Side-chain substitutions in a minibinder against a bacterial DUF6431 domain-containing protein

Target sequence: MQIIRVVPVGPDRYADEGFHQNVEPPTECPNCGTHDTLSALGYYSRNVTSAERGVVRIRVRRFCCDVCHRTVSILPSFAQPYRLVLNATISEFFGGTISSNALSWLPLLKQYWNRFAKWLPKIRGIVNSVVERSPPQPDAAGWWEVIVKTFDGLERITSTLVSRFGVTLFGRYRCHSPGSIVI

Starting minibinder, 63 residues: FREYFEKPPENPAAVIEHAKRILEKEERGEDISKEEEELKRFSPNDQRAIRRIVRDYRDFRRQ

Predicted complex (target, then binder):
Amino acid sequence: MQIIRVVPVGPDRYADEGFHQNVEPPTECPNCGTHDTLSALGYYSRNVTSAERGVVRIRVRRFCCDVCHRTVSILPSFAQPYRLVLNATISEFFGGTISSNALSWLPLLKQYWNRFAKWLPKIRGIVNSVVERSPPQPDAAGWWEVIVKTFDGLERITSTLVSRFGVTLFGRYRCHSPGSIVI
Amino acid sequence: FREYFEKPPENPAAVIEHAKRILEKEERGEDISKEEEELKRFSPNDQRAIRRIVRDYRDFRRQ
Repeated sequence: MQIIRVVPVGPDRYADEGFHQNVEPPTECPNCGTHDTLSALGYYSRNVTSAERGVVRIRVRRFCCDVCHRTVSILPSFAQPYRLVLNATISEFFGGTISSNALSWLPLLKQYWNRFAKWLPKIRGIVNSVVERSPPQPDAAGWWEVIVKTFDGLERITSTLVSRFGVTLFGRYRCHSPGSIVI
Repeated sequence: FREYFEKPPENPAAVIEHAKRILEKEERGEDISKEEEELKRFSPNDQRAIRRIVRDYRDFRRQ
């Protein structure tokens, strides 16, 4: 299970200054709702894009609930779950801005767009369940604009989709934690 | 993902900036004859990279 946490820094500074070490646990377990049960469970590493370094490796804080034993990871808000390219770069590209960062990662960004377009029928169902009404849009670009406007950007819609629906704009958010499989 | 640059550009930053300049001028409806001439100064591999980036972006933004 992942929680998206707003951070005031980009990936380079996040990595260099060890921001992962200062991540506070949620006050309640997002799975079982029990208060003050989350204990530190180390970190995992992942790569993200960096304008200055190409790719930088960050660490993501993990917690474990002492009651339900499910793992909770705290992902910094600049990152998209399971995707290399930063949320800011994705937003620039989908919004039509020509930028050096977007052009540097053009093949991946095209794949993200194709995933969004393919996944869009299910995303529309989710958006319509959250907002009272969405006007129809003729294509994926129109829906992208409506969705990011409705949720005030990619970072916020990602947080909402992950926390409430277990999905992202680019596909299902698969949880392979032992707690999710221990049925 | 990675057949995009089978052989990495010799000067990646210059490749990106030249591709960006072409695309920005096209968006403004400006002539790119100067940029096409300057392209000849790049290595053959970097010329292919610039042309590939420009082509891929045009295809993505087709109307």

The site on the DUF6431 protein ran from F93 to W113, with the loop residues I98 and S99 beside a partly hydrophobic helical surface. From the binder's first helix, I16, K20, L23 and E24 together covered target I98, S99, S100 and L103, while E17 hydrogen-bonded to S100. From its third helix, I53 met target L103, Y57 lay against F93, I98, L103 and L106, and F60 against F93, K110 and W113. In the binder's N-terminal loop, F1 and Y4 reached target W105 and P107, respectively. All structures and binding outcomes described here were computed, not measured.

The first candidate changed K to L at position 20. With leucine in place, the binder was predicted to fall far short of the starting design, which remained the current lead. Lysine had rested against target S99 and L103; leucine also reached I98 and S100, while binder E24 lost contact with I98. Broader coverage apparently did not compensate for removing the charged amine.

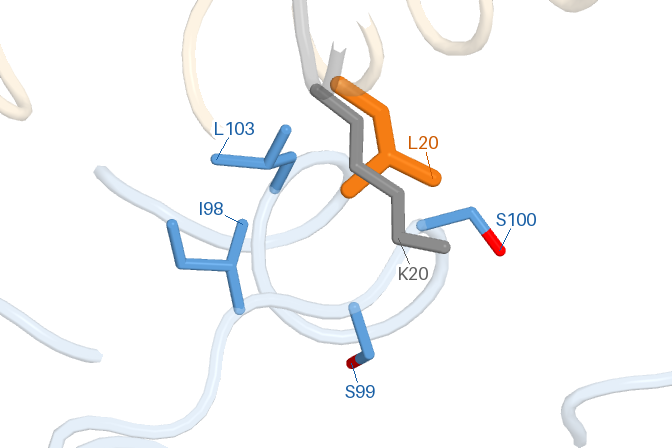
K to L at position 20 beside target I98, S99, S100 and L103, with the old side chain gray, the new one orange and target residues blue. These views use one predicted model apiece and draw its polar contacts as dashes; the description keeps to bonds found in a majority of the models.

In terms of predicted binding, R to H at position 61 was neither a gain nor a loss, and it was not retained. This third-helix arginine had only grazed the target, whereas histidine contacted target F93 and G96 and hydrogen-bonded to the F93 backbone. Binder D56 gained a salt bridge to target K110, but K20 and Y57 lost target S99 and L106, respectively, so the changes may have offset one another.

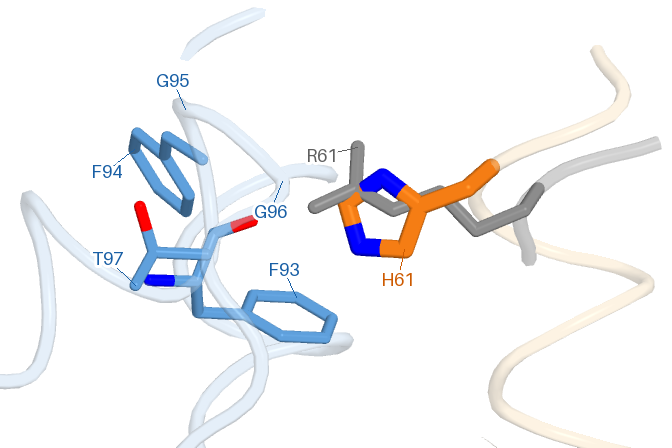
R to H at position 61, near target F93, G95 and G96.

The mutant combining Y to H at position 4, E to A at position 24 and F to M at position 60 was expected to bind far less avidly than the current lead. Histidine scarcely reached target P107, alanine gave up I98, and methionine kept F93 and W113 but exchanged K110 for F94. The binder shifted, losing the hydrogen bond from its E17 to target S100. No single substitution could be blamed.

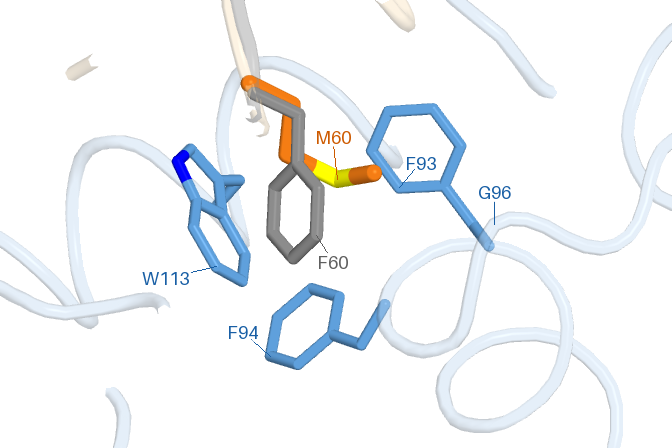
F to M at position 60, with target F93, F94 and W113.

The variant with R to K at position 2, I to L at position 53 and Y to D at position 57 was modelled as a far weaker binder. It could not be placed reliably on the target. R2 had made no steady contact, but I53 and Y57 had both covered target L103. A short, charged aspartate would plausibly suit that hydrophobic surface poorly, although its effect was not isolated.

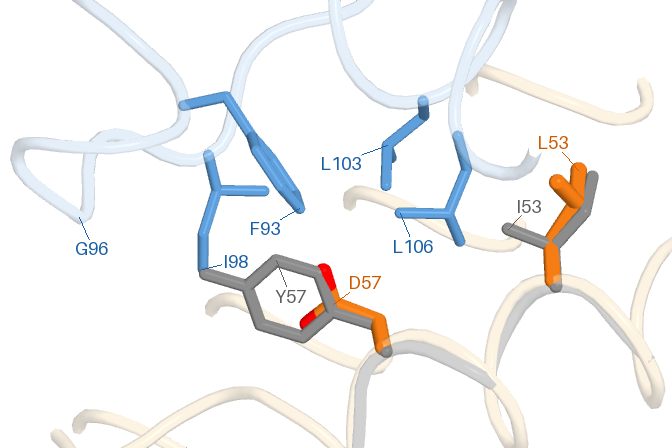
Y to D at position 57 and I to L at position 53, with target F93, I98, L103 and L106.

When L to F at position 23 was assessed, computed binding was much weaker than that of the current lead. Leucine had bridged target I98 and L103, whereas phenylalanine met G96 and I98. The binder moved, and its E17 no longer bonded to target S100, suggesting that the ring did not fit the space leucine had occupied.

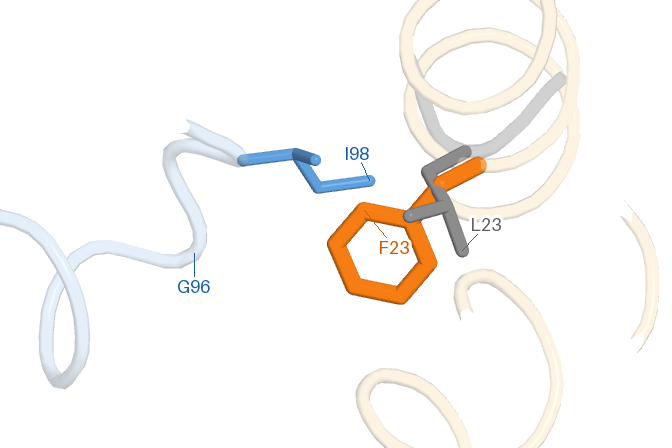
L to F at position 23, beside target G96 and I98.

With Y to W at position 4, L to A at position 23 and Y to R at position 57 in place, the binder was predicted to underperform the current lead by a wide margin. No dependable bound arrangement emerged. Shortening L23 and putting a charge in place of Y57 could each have disrupted packing around target I98 and L103, and the larger ring near P107 may also have contributed.

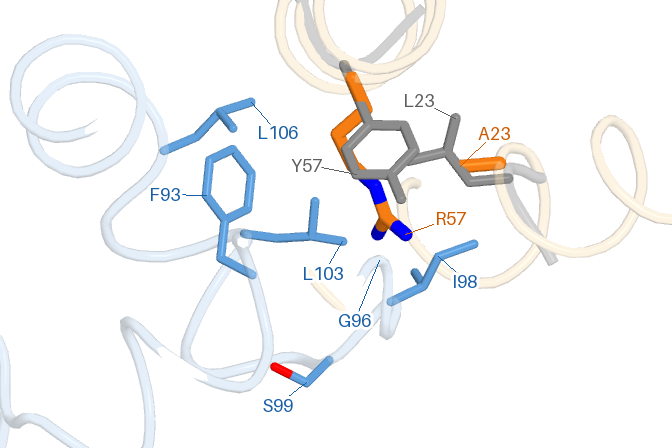
Y to R at position 57 and L to A at position 23, with target F93, I98, L103 and L106.

For modelled binding, E to P at position 24 was a step backward. Proline preserved the contact with target I98, while binder K20 traded its packing against target S99 and L103 for a hydrogen bond to S100. Because proline lacks a backbone amide hydrogen, it may have disturbed the first helix.

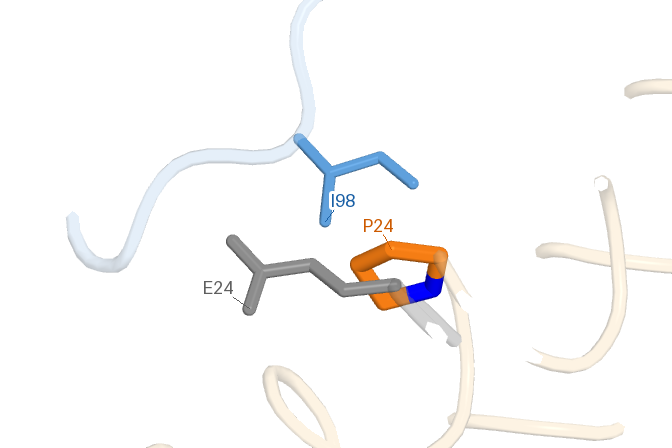
E to P at position 24, beside target I98.

The mutant carrying K to M at position 20 was expected to bind much less avidly than the current lead. Its placement was too uncertain to show whether the contacts with target S99 and L103 survived. Methionine is long and flexible like lysine but uncharged, so this result, like that for leucine, suggested a role for the amine.

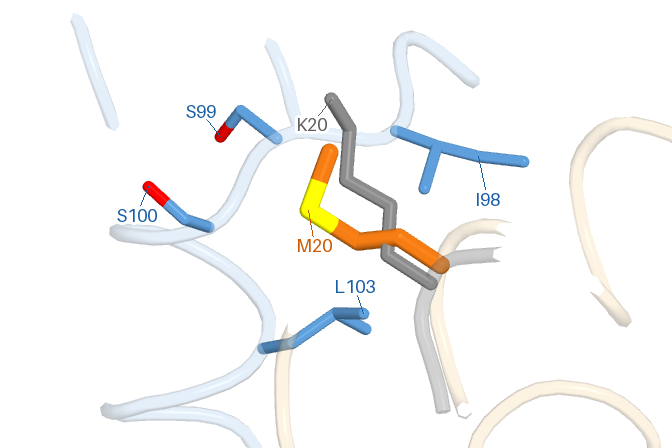
K to M at position 20, with target I98, S99, S100 and L103.

The candidate with D to A at position 56, Y to F at position 57 and F to L at position 60 was a far weaker binder in the prediction, with no well-defined position on the target. D56 had only brushed target L106 and K110, whereas both aromatic residues had been extensively engaged. A carboxylate, a hydroxyl and a ring were removed together, so their effects could not be separated here.

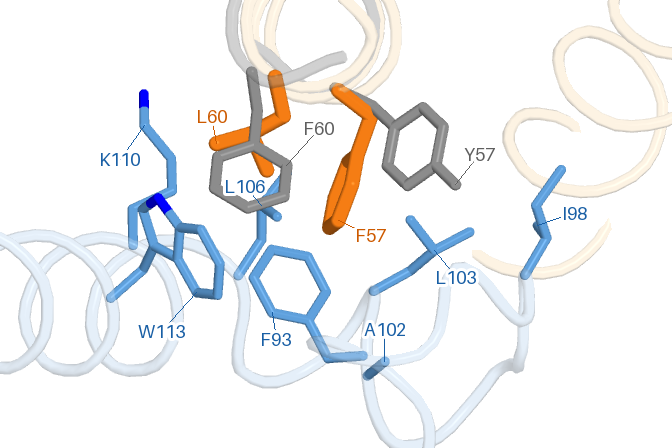
Y to F at position 57 and F to L at position 60, with target F93, I98, L106, K110 and W113.

Assessed next, the variant with F to Q at position 1 was predicted to bind more strongly, and it became the current lead. Both side chains lay against target W105, so the contacts did not explain the gain.

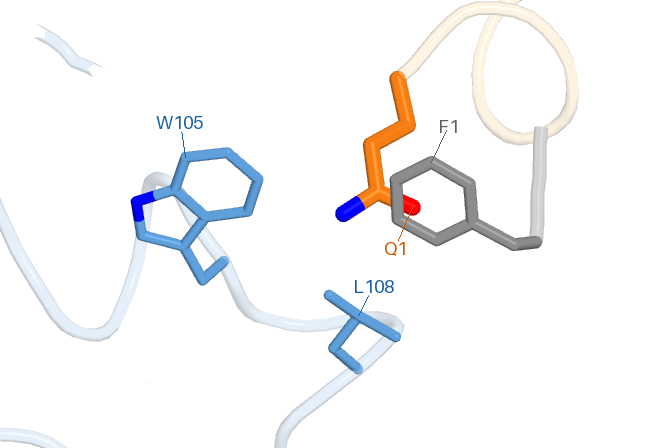
F to Q at position 1, near target W105 and L108.

With Q to M at position 1, E to Q at position 24 and R to K at position 52 in place, the binder outperformed the current lead in the prediction, and all three substitutions were carried forward. Methionine met target P107 instead of W105. Q24 stayed against target I98 and added a hydrogen bond to its backbone, perhaps because an amide can donate a hydrogen where a carboxylate cannot. Binder K20 also gained a hydrogen bond to target S100, while position 52 still made no steady contact. The gain could be credited only to the combination.

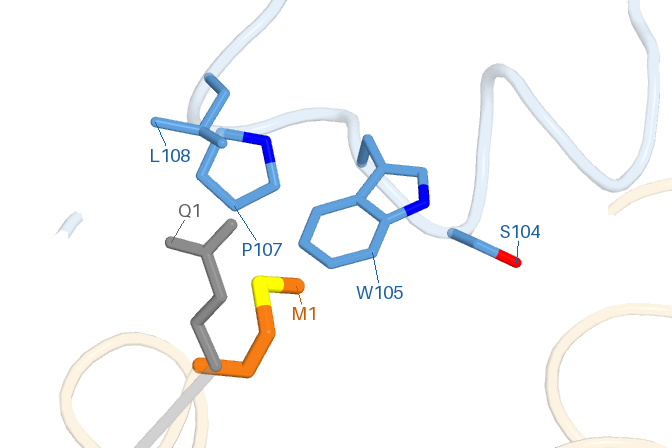
Q to M at position 1, near target W105 and P107.

In terms of computed binding, combining L to Y at position 23, E to N at position 27 and F to H at position 60 was a large step backward. In the current lead, L23 and E27 both touched target I98, and F60 lay against F93, K110 and W113. The variant could not be positioned with confidence. More polar rings may have suited these hydrophobic contacts poorly, though the shorter residue at position 27 could also have mattered.

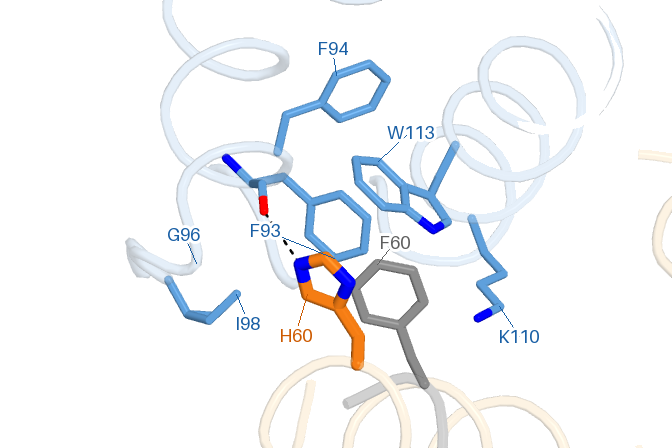
F to H at position 60, with target F93, K110 and W113.

The mutant with K to D at position 20 was expected to bind far less avidly than the current lead. Lysine had engaged target S99, S100 and L103; aspartate merely skimmed G96 and I98. The binder shifted, its M1 and Y4 leaving target P107 and its E17 losing the bond to S100. Like leucine and methionine, aspartate lacked the terminal amine that this position appeared to favor.

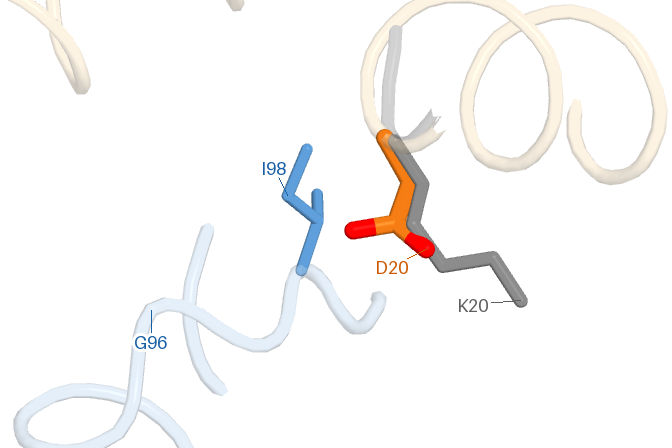
K to D at position 20, near target G96 and I98.

The variant with F to L at position 60 alone was modelled as a far weaker binder. The phenylalanine's contacts with target F93, K110 and W113 gave way to an uncertain placement of the whole binder. Since leucine is also hydrophobic, the size and flat aromatic face of phenylalanine probably mattered, consistent with the earlier combinations that placed methionine, leucine or histidine here.

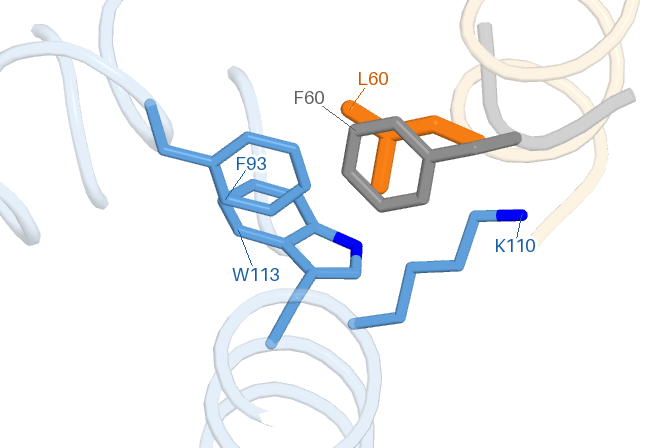
F to L at position 60, with target F93, K110 and W113.

When E to Q at position 27, E to L at position 36 and D to E at position 59 were assessed together, the variant was predicted to bind about as strongly as the current lead, and it was not adopted. Q27 kept the contact with target I98 and hydrogen-bonded to the G96 backbone, while positions 36 and 59 made no steady target contact before or after. The added bond brought no evident net benefit.

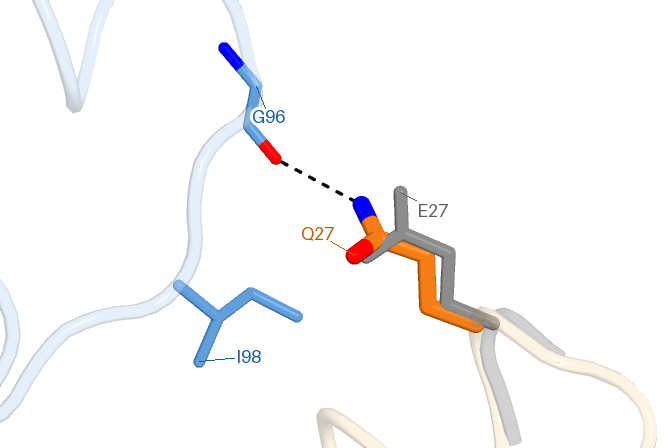
E to Q at position 27, beside target G96 and I98.

The best design overall therefore differed from the start by F to M at position 1, E to Q at position 24 and R to K at position 52. It was predicted to bind better than the starting design, with a confidently modelled interface.

Final sequence: MREYFEKPPENPAAVIEHAKRILQKEERGEDISKEEEELKRFSPNDQRAIRKIVRDYRDFRRQ

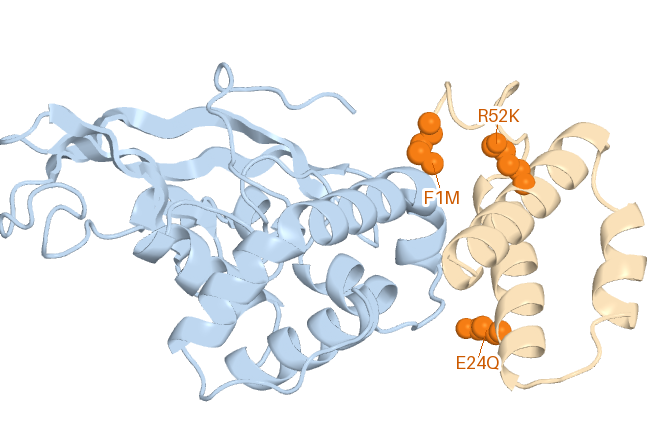
The final complex, with the target pale blue, the binder pale orange and side chains that differ from the start as orange spheres.

Taken together, the predictions favored a binder that covered target I98, L103 and L106 with I16, L23, I53 and Y57, and set a phenylalanine at position 60 against target F93, K110 and W113. They favored polar partners alongside this hydrophobic core: glutamate at position 17 and lysine at position 20 for target S100, and glutamine at position 24 for the I98 backbone. Binder M1 and Y4 covered target P107, although M1 and Q24 were supported only as part of a combination. The predictions argued against hydrophobic or acidic replacements for K20, a bulky ring at position 23, proline at position 24 and leucine at position 60, and, on the weaker evidence of combined substitutions, against a charged side chain at position 57.